# Fitting a minibinder to a Pseudomonas DUF1845 protein

How does a small protein grip a surface where greasy side chains lie among charged ones? Covering hydrocarbon is favorable, but taking water away from a charge is costly unless a partner replaces it. That is the problem posed by our target, a DUF1845 domain-containing protein from Pseudomonas.

Here is the target: MAIQSPPSIDDFEGLRARSKGAVDTAVDYLIRIDNLLVRMGELLYVMQPFQSGRLAIDFNLHRGQTKPFIRVYRKLRAGKGKWTSTNVSHLGLTKRVKRSRDFEPNHKLMLVLCERITQLFVLRAHMLERLRVLIYGATKTLLHRDDELQELEALVGGMLERVEMKFEGQIEVE

And here is our starting binder, 66 residues long: MPLRDLSEKEQEEYREMVAKAYEVGLKELGMSDPEFVVALLAFLEKFGSNVKAMIPHLKEYARRNR

Modelled complex:
């Protein structure tokens, strides 16, 4: 008497492919967002005069990852040619666009550009959060259930071994 | 070449050209502010620091999108 073959993992190949596709798509979007933020940072740099109050997007290594930060640069009055910077939130960014004679020529464009920068930071944060939830959920489930699964696999394996020995003893009846 | 690597004079020239191009986009081409920003990002990607190509690019962009 033949033992039935175990189920194929082909039943899950469709789910695997869709899951990998979704993760790859999310990562591609994050890369595209960061590339846009680099170009927007270059526009910010040239559209503003070389004066105190300029907005910038800087990419810095933070906790092992290169991340965008929005900064305001201010010129120190006592230190000729020296700058200091402060990280600022992407929320309400248009309120930080400086309004003075030398900033005036591109002021309207700065407002539009800053609005788009806020939207990209919000989208970036949302995409990262979705990836984090996926990765954390999978990791935590495995950690909490692995011993249980191993115990069940051992139990089932022992039961199948006993059934095979019983059938071997019955082969000659037929 | 990144725009921040341009000399101070070249950066000022770029900034002034953006302001001039914006007036052309608004007054001659009927561009909205968001449309102009998108066109300018496309320009940066294709032409980088070549400021002399900026206004011709806008005119071509408007022609294709009208």

Every structure and every effect on binding we discuss is computed, not measured.

The binder's opening loop lies against target E42, Y45 and V46. Its first helix runs past target residues 45 to 49 and reaches L109, while its second meets target R39, M40, L43, L109 and V112. Each mutant is built on the best design so far, initially this one.

## 1. R4Y+R15H

The R4Y+R15H mutant, set against the start, is predicted to be a weaker binder. Binder R4 originally forms a salt bridge with target E42, and binder R15 lies along target residues 46 to 49. The mutant cannot be placed reliably, but losing two long, positive side chains plausibly costs both charge pairing and reach.

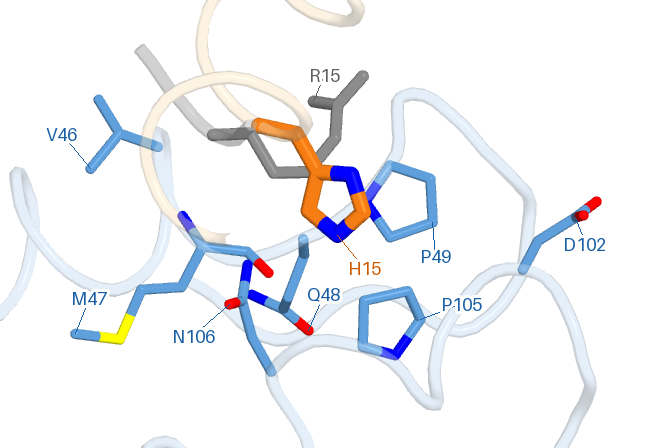
R15H beside target V46 to P49, with the old side chain gray, the new one orange and target residues blue. In every panel, a dashed line is a polar contact in that particular model; the text follows the consensus of the predictions, so the two can differ.

## 2. R4I+Y22K

The sequence containing R4I+Y22K is modelled to bind far more loosely than the start. Isoleucine cannot pair with target E42, and lysine puts a charge where the binder's tyrosine rests on target L109. Either could hurt, and we have no dependable structure to consult.

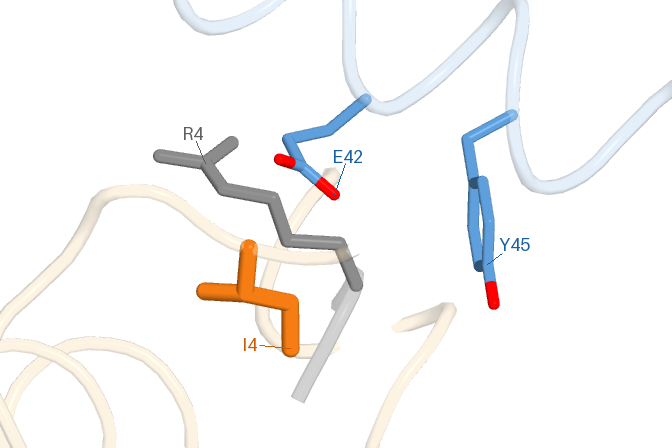
R4I beside target E42 and Y45.

## 3. V37F+L40W

In silico, the affinity of V37F+L40W declines relative to the start. There, binder V37 touches target V112 and binder L40 touches target L43. Both replacements remain hydrophobic, so crowding is a reasonable suspicion, although where the larger rings would sit is uncertain.

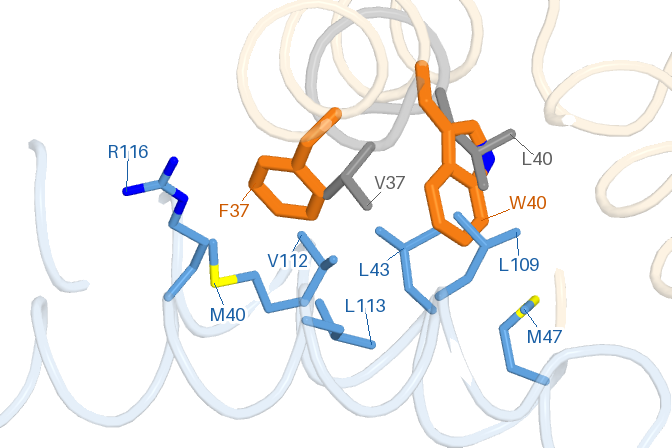
V37F+L40W amid target residues including L43, L109 and V112.

## 4. Y14F+E45G

Against the target, Y14F+E45G is predicted to perform far worse than the start. Binder Y14 normally meets target V46, and binder E45 meets target R39. One change removes a hydroxyl; the other removes a negative charge and may loosen the second helix, since glycine is so flexible. No clear binding arrangement emerges, and we cannot apportion the loss.

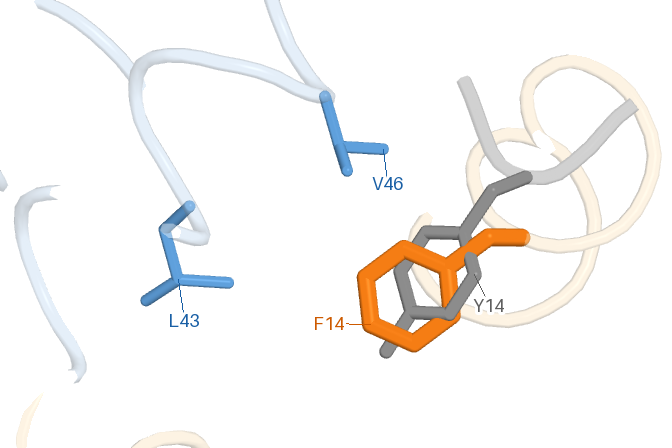
Y14F next to target L43 and V46.

## 5. Y22H+V37E

Y22H+V37E is computed to be a much weaker binder than the start. The original side chains cover target L109 and V112, respectively, while their replacements' positions are unresolved. A carboxylate would be expensive to bury on that hydrocarbon surface, though this pair alone cannot tell us which change matters.

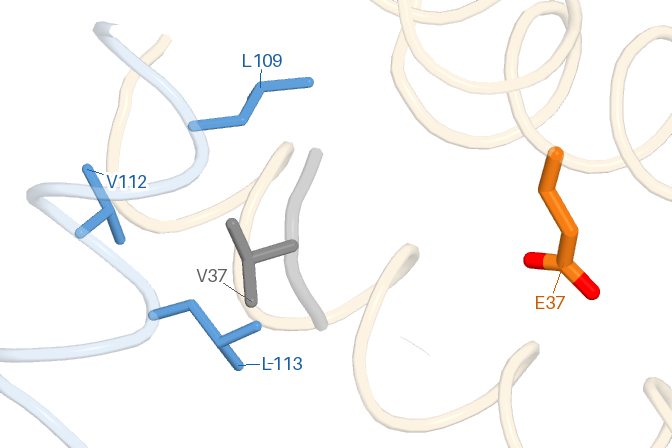
V37E, overlaid on the earlier design's pose, near target L109, V112 and L113.

## 6. P34E+F36I

The sequence containing P34E+F36I is predicted to bind far more tightly than the start. In the second helix, binder P34 only grazes target V112 and R116, whereas glutamate rests on the valine and forms a salt bridge with the arginine. Binder I36 keeps the phenylalanine's contact with target L109, which binder V37 now reaches too.

The new charge pair is an attractive explanation, but the changes arrive together and share the credit. We carry both forward.

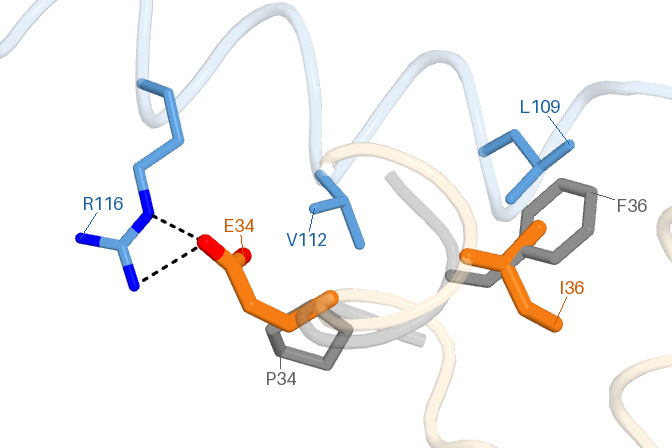
P34E+F36I facing target L109, V112 and R116.

## 7. L3S+Y22L

With L3S+Y22L, computed affinity falls far below that of the best design so far. Binder L3 lies against target E42 and V46, hydrogen bonding to the former through its backbone, and binder Y22 now covers target K108 and L109. Lacking a trustworthy model of the mutant, we can only infer that serine offers too little hydrocarbon, or that leucine substitutes poorly for a flat ring.

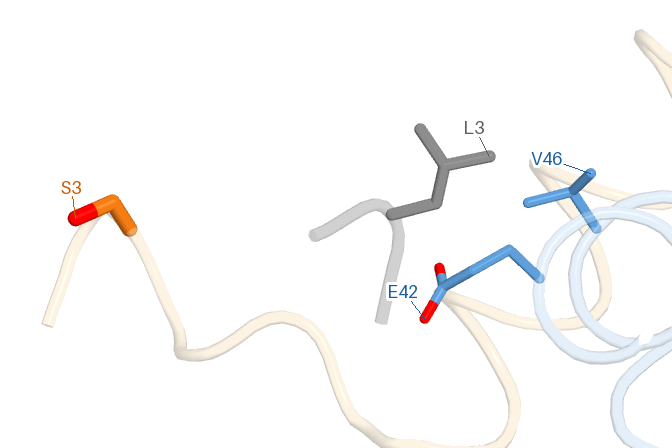
L3S, superimposed on the earlier design's pose, beside target E42 and V46.

## 8. P2S+V37E

P2S+V37E is expected to perform far worse than the best design so far. Binder P2 hardly reaches target E42, but binder V37 sits on target L109 and V112. The new geometry is uncertain. Still, glutamate at position 37 has now accompanied two large losses, suggesting that this patch needs a nonpolar partner.

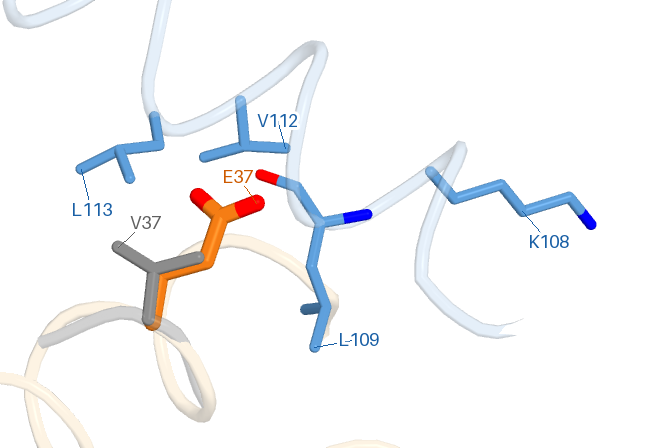
V37E, placed on the earlier design's pose, with target K108, L109, V112 and L113.

## 9. P2S+Y22N

P2S+Y22N, set against the best design so far, is a far weaker binder in the prediction. Asparagine is small and polar, and probably cannot cover target K108 and L109 as the binder's tyrosine does. That remains an inference, because the complex is poorly defined and P2S comes along again.

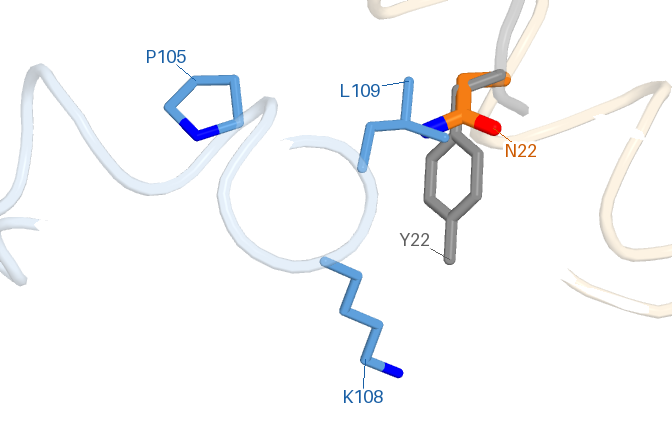
Y22N, laid over the earlier design's pose, near target P105, K108 and L109.

## 10. R15I+A19Q

The sequence containing R15I+A19Q is modelled to bind much more loosely than the best design so far. Binder R15 stretches along target residues 46 to 49 and hydrogen bonds to the backbone of Q48, which isoleucine's side chain cannot do. Binder A19 just brushes target P105 and N106, where glutamine may lack room. Neither replacement can be located with confidence.

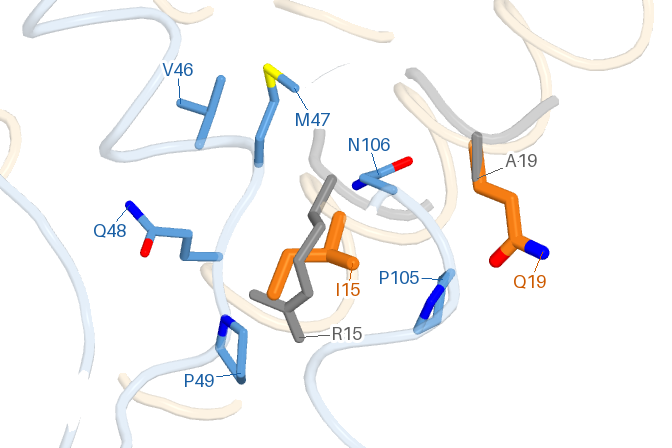
R15I+A19Q with target V46 to P49, P105 and N106.

## 11. R15M+L41K

In silico, the affinity of R15M+L41K drops steeply from the best design so far. Methionine keeps much of arginine's length but cannot donate its hydrogen bond to target Q48. Lysine brings charge to where binder L41 nestles among target R39, M40 and L43. Both are plausible penalties, though no reliable arrangement shows them.

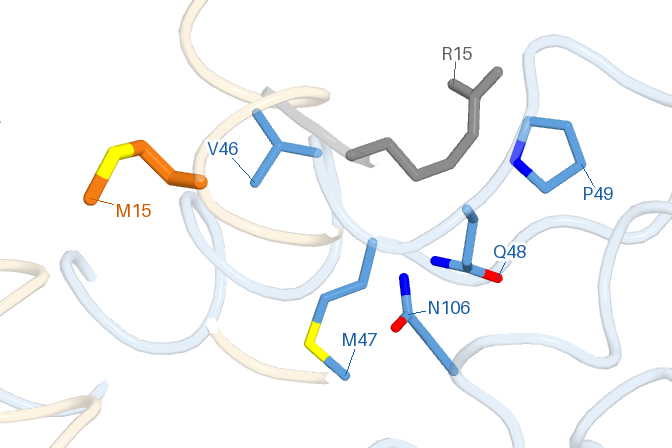
R15M, mapped onto the earlier design's pose, alongside target V46 to P49 and N106.

## 12. L3R+L41F

Against the target, L3R+L41F is predicted to perform far worse than the best design so far. Binder R3 still touches target E42 but gives up V46, while binder F41 keeps the leucine's partners.

Elsewhere, binder L6 gains contact with target Y45, but binder R15 loses target V46 and its hydrogen bond to Q48, and binder L40 leaves target L43. Perhaps the changes shift how the whole binder sits.

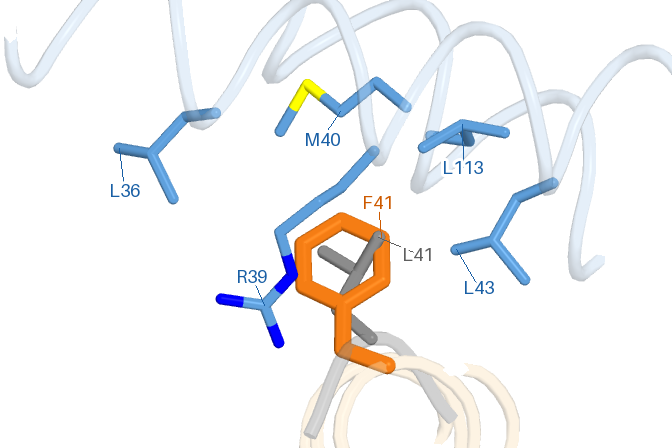
L41F among target L36, R39, M40, L43 and L113.

## 13. Y22H+D33E

Y22H+D33E is predicted to be a stronger binder than the best design so far. Histidine preserves the ring contacts with target K108 and L109. Binder D33 only skims the surface, whereas the longer glutamate settles against target L109. Binder V18 also gains target N106, and binder V37 gains target L113.

We keep both changes. Histidine is evidently acceptable here, which points toward V37E as the trouble in mutant 5.

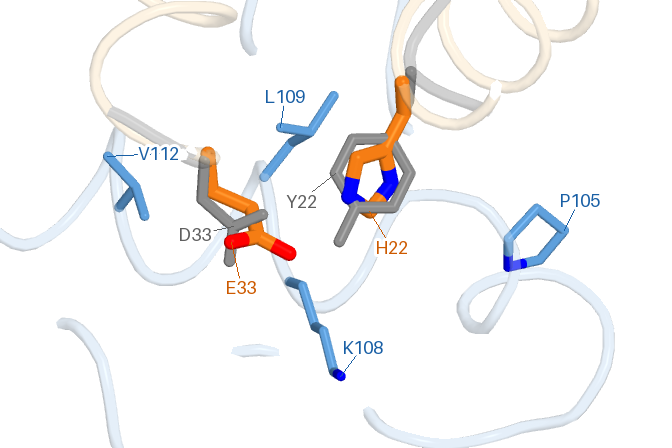
Y22H+D33E beside target P105, K108, L109 and V112.

## 14. P2S+L44V

The sequence containing P2S+L44V is computed to bind more tightly than the best design so far. Serine hydrogen bonds to target E42, which proline scarcely reaches. Valine retains target L43 and adds R39, a contact the leucine has lost since the start. Binder R4 gains a hydrogen bond to target Y73, and binder Q11 trades its contact with target Y45 for a hydrogen bond to R54.

Both changes go forward. In hindsight, the losses in mutants 8 and 9 probably owe more to the partners of P2S.

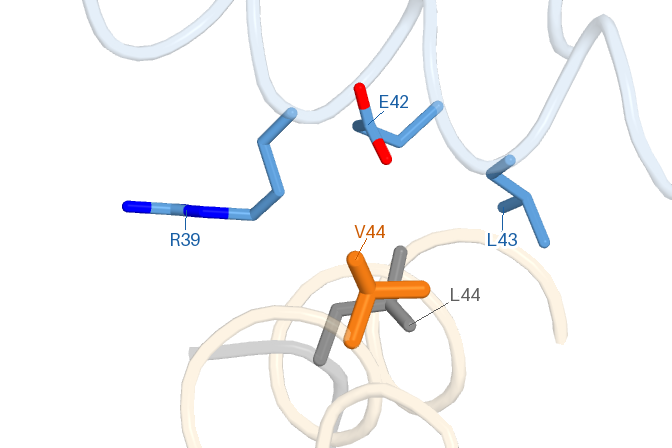
L44V next to target R39, E42 and L43.

## 15. E34D+I36T

The modelled affinity of E34D+I36T is about on par with the best design so far. Aspartate maintains the salt bridge to target R116, and threonine, branched like isoleucine, still meets target L109. Binder E33 picks up target K108, while binder R4 loses its bond to target Y73. Preserving the local contacts seems sufficient, but without a gain we leave these changes behind.

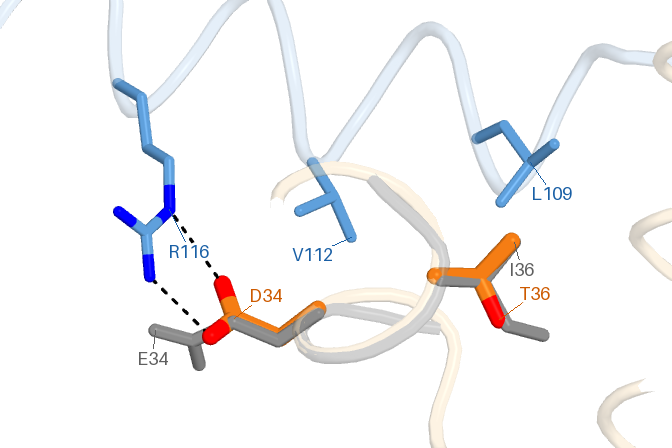
E34D+I36T facing target L109, V112 and R116.

## 16. E8N+L40F

E8N+L40F is expected to perform worse than the best design so far. Asparagine stays against target F50, and phenylalanine reaches target L109 as well as L43. However, binder V18 loses target M47, binder R4 loses target Y73, and binder Q11 switches from target R54 to Y45 and Q48. As in mutant 3, a bulky ring at position 40 may disturb the fit, though neither mutant isolates it.

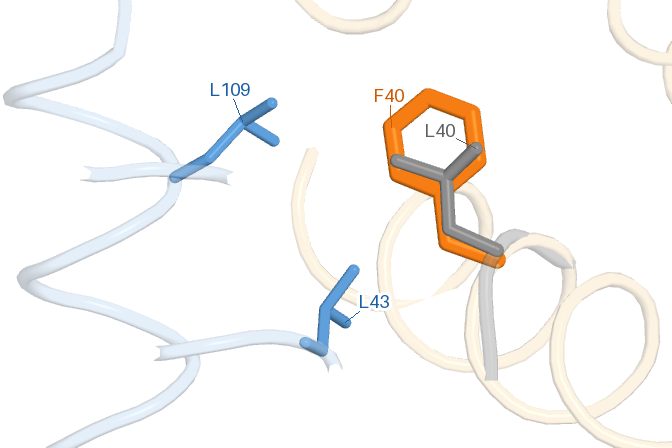
L40F with target L43 and L109.

## 17. L3N+V18N

L3N+V18N, set against the best design so far, is predicted to be a far weaker binder. Binder L3 covers target E42 and V46, and binder V18 touches target M47 and N106. The mutant has no convincing placement, but polar amides are probably poor replacements for hydrocarbon against valine and methionine.

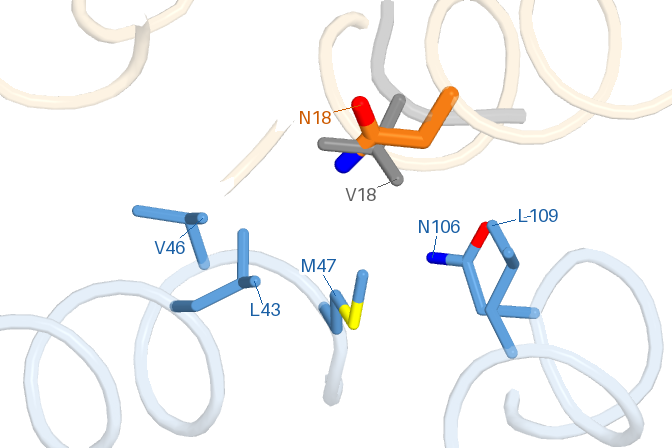
V18N amid target residues including V46, M47 and N106.

## What this target wants

The best design overall carries P2S+Y22H+D33E+P34E+F36I+L44V. It has a confidently modelled interface and is predicted to bind far better than the start.

Here is its sequence: MSLRDLSEKEQEEYREMVAKAHEVGLKELGMSEEEIVVALLAFVEKFGSNVKAMIPHLKEYARRNR

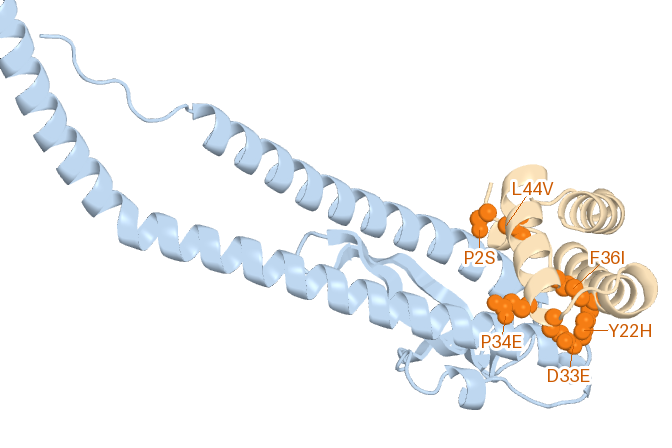
The final complex, with the target pale blue, the binder pale orange and side chains that differ from the start as orange spheres.

So what do the predictions favor? Because changes come in pairs, each positional preference is an inference.

First, they favor moderately sized aliphatic side chains on the second helix: binder V37, L40, L41 and V44 over the patch formed by target M40, L43, L109, V112 and L113. Binder L3, Y14 and V18 extend that cover to target V46 and M47. Near target L109, binder position 22 suits a flat ring, histidine or tyrosine, position 33 suits glutamate, and position 36 accepts isoleucine or threonine.

Second, they favor polar partners around that patch. An acid at binder position 34 pairs with target R116, binder E45 pairs with target R39, and binder S2 hydrogen bonds to target E42. Long arginines suit binder positions 4 and 15: in the final model, the first pairs with target D58, and the second lies along target M47 to P49 and bonds to the backbone of D102.

Finally, the predictions argue against charge at binder positions 37 and 41, aromatic bulk at 37, 40 and 41, polar replacements at 3 and 18, and giving up the ring at 22 or either arginine.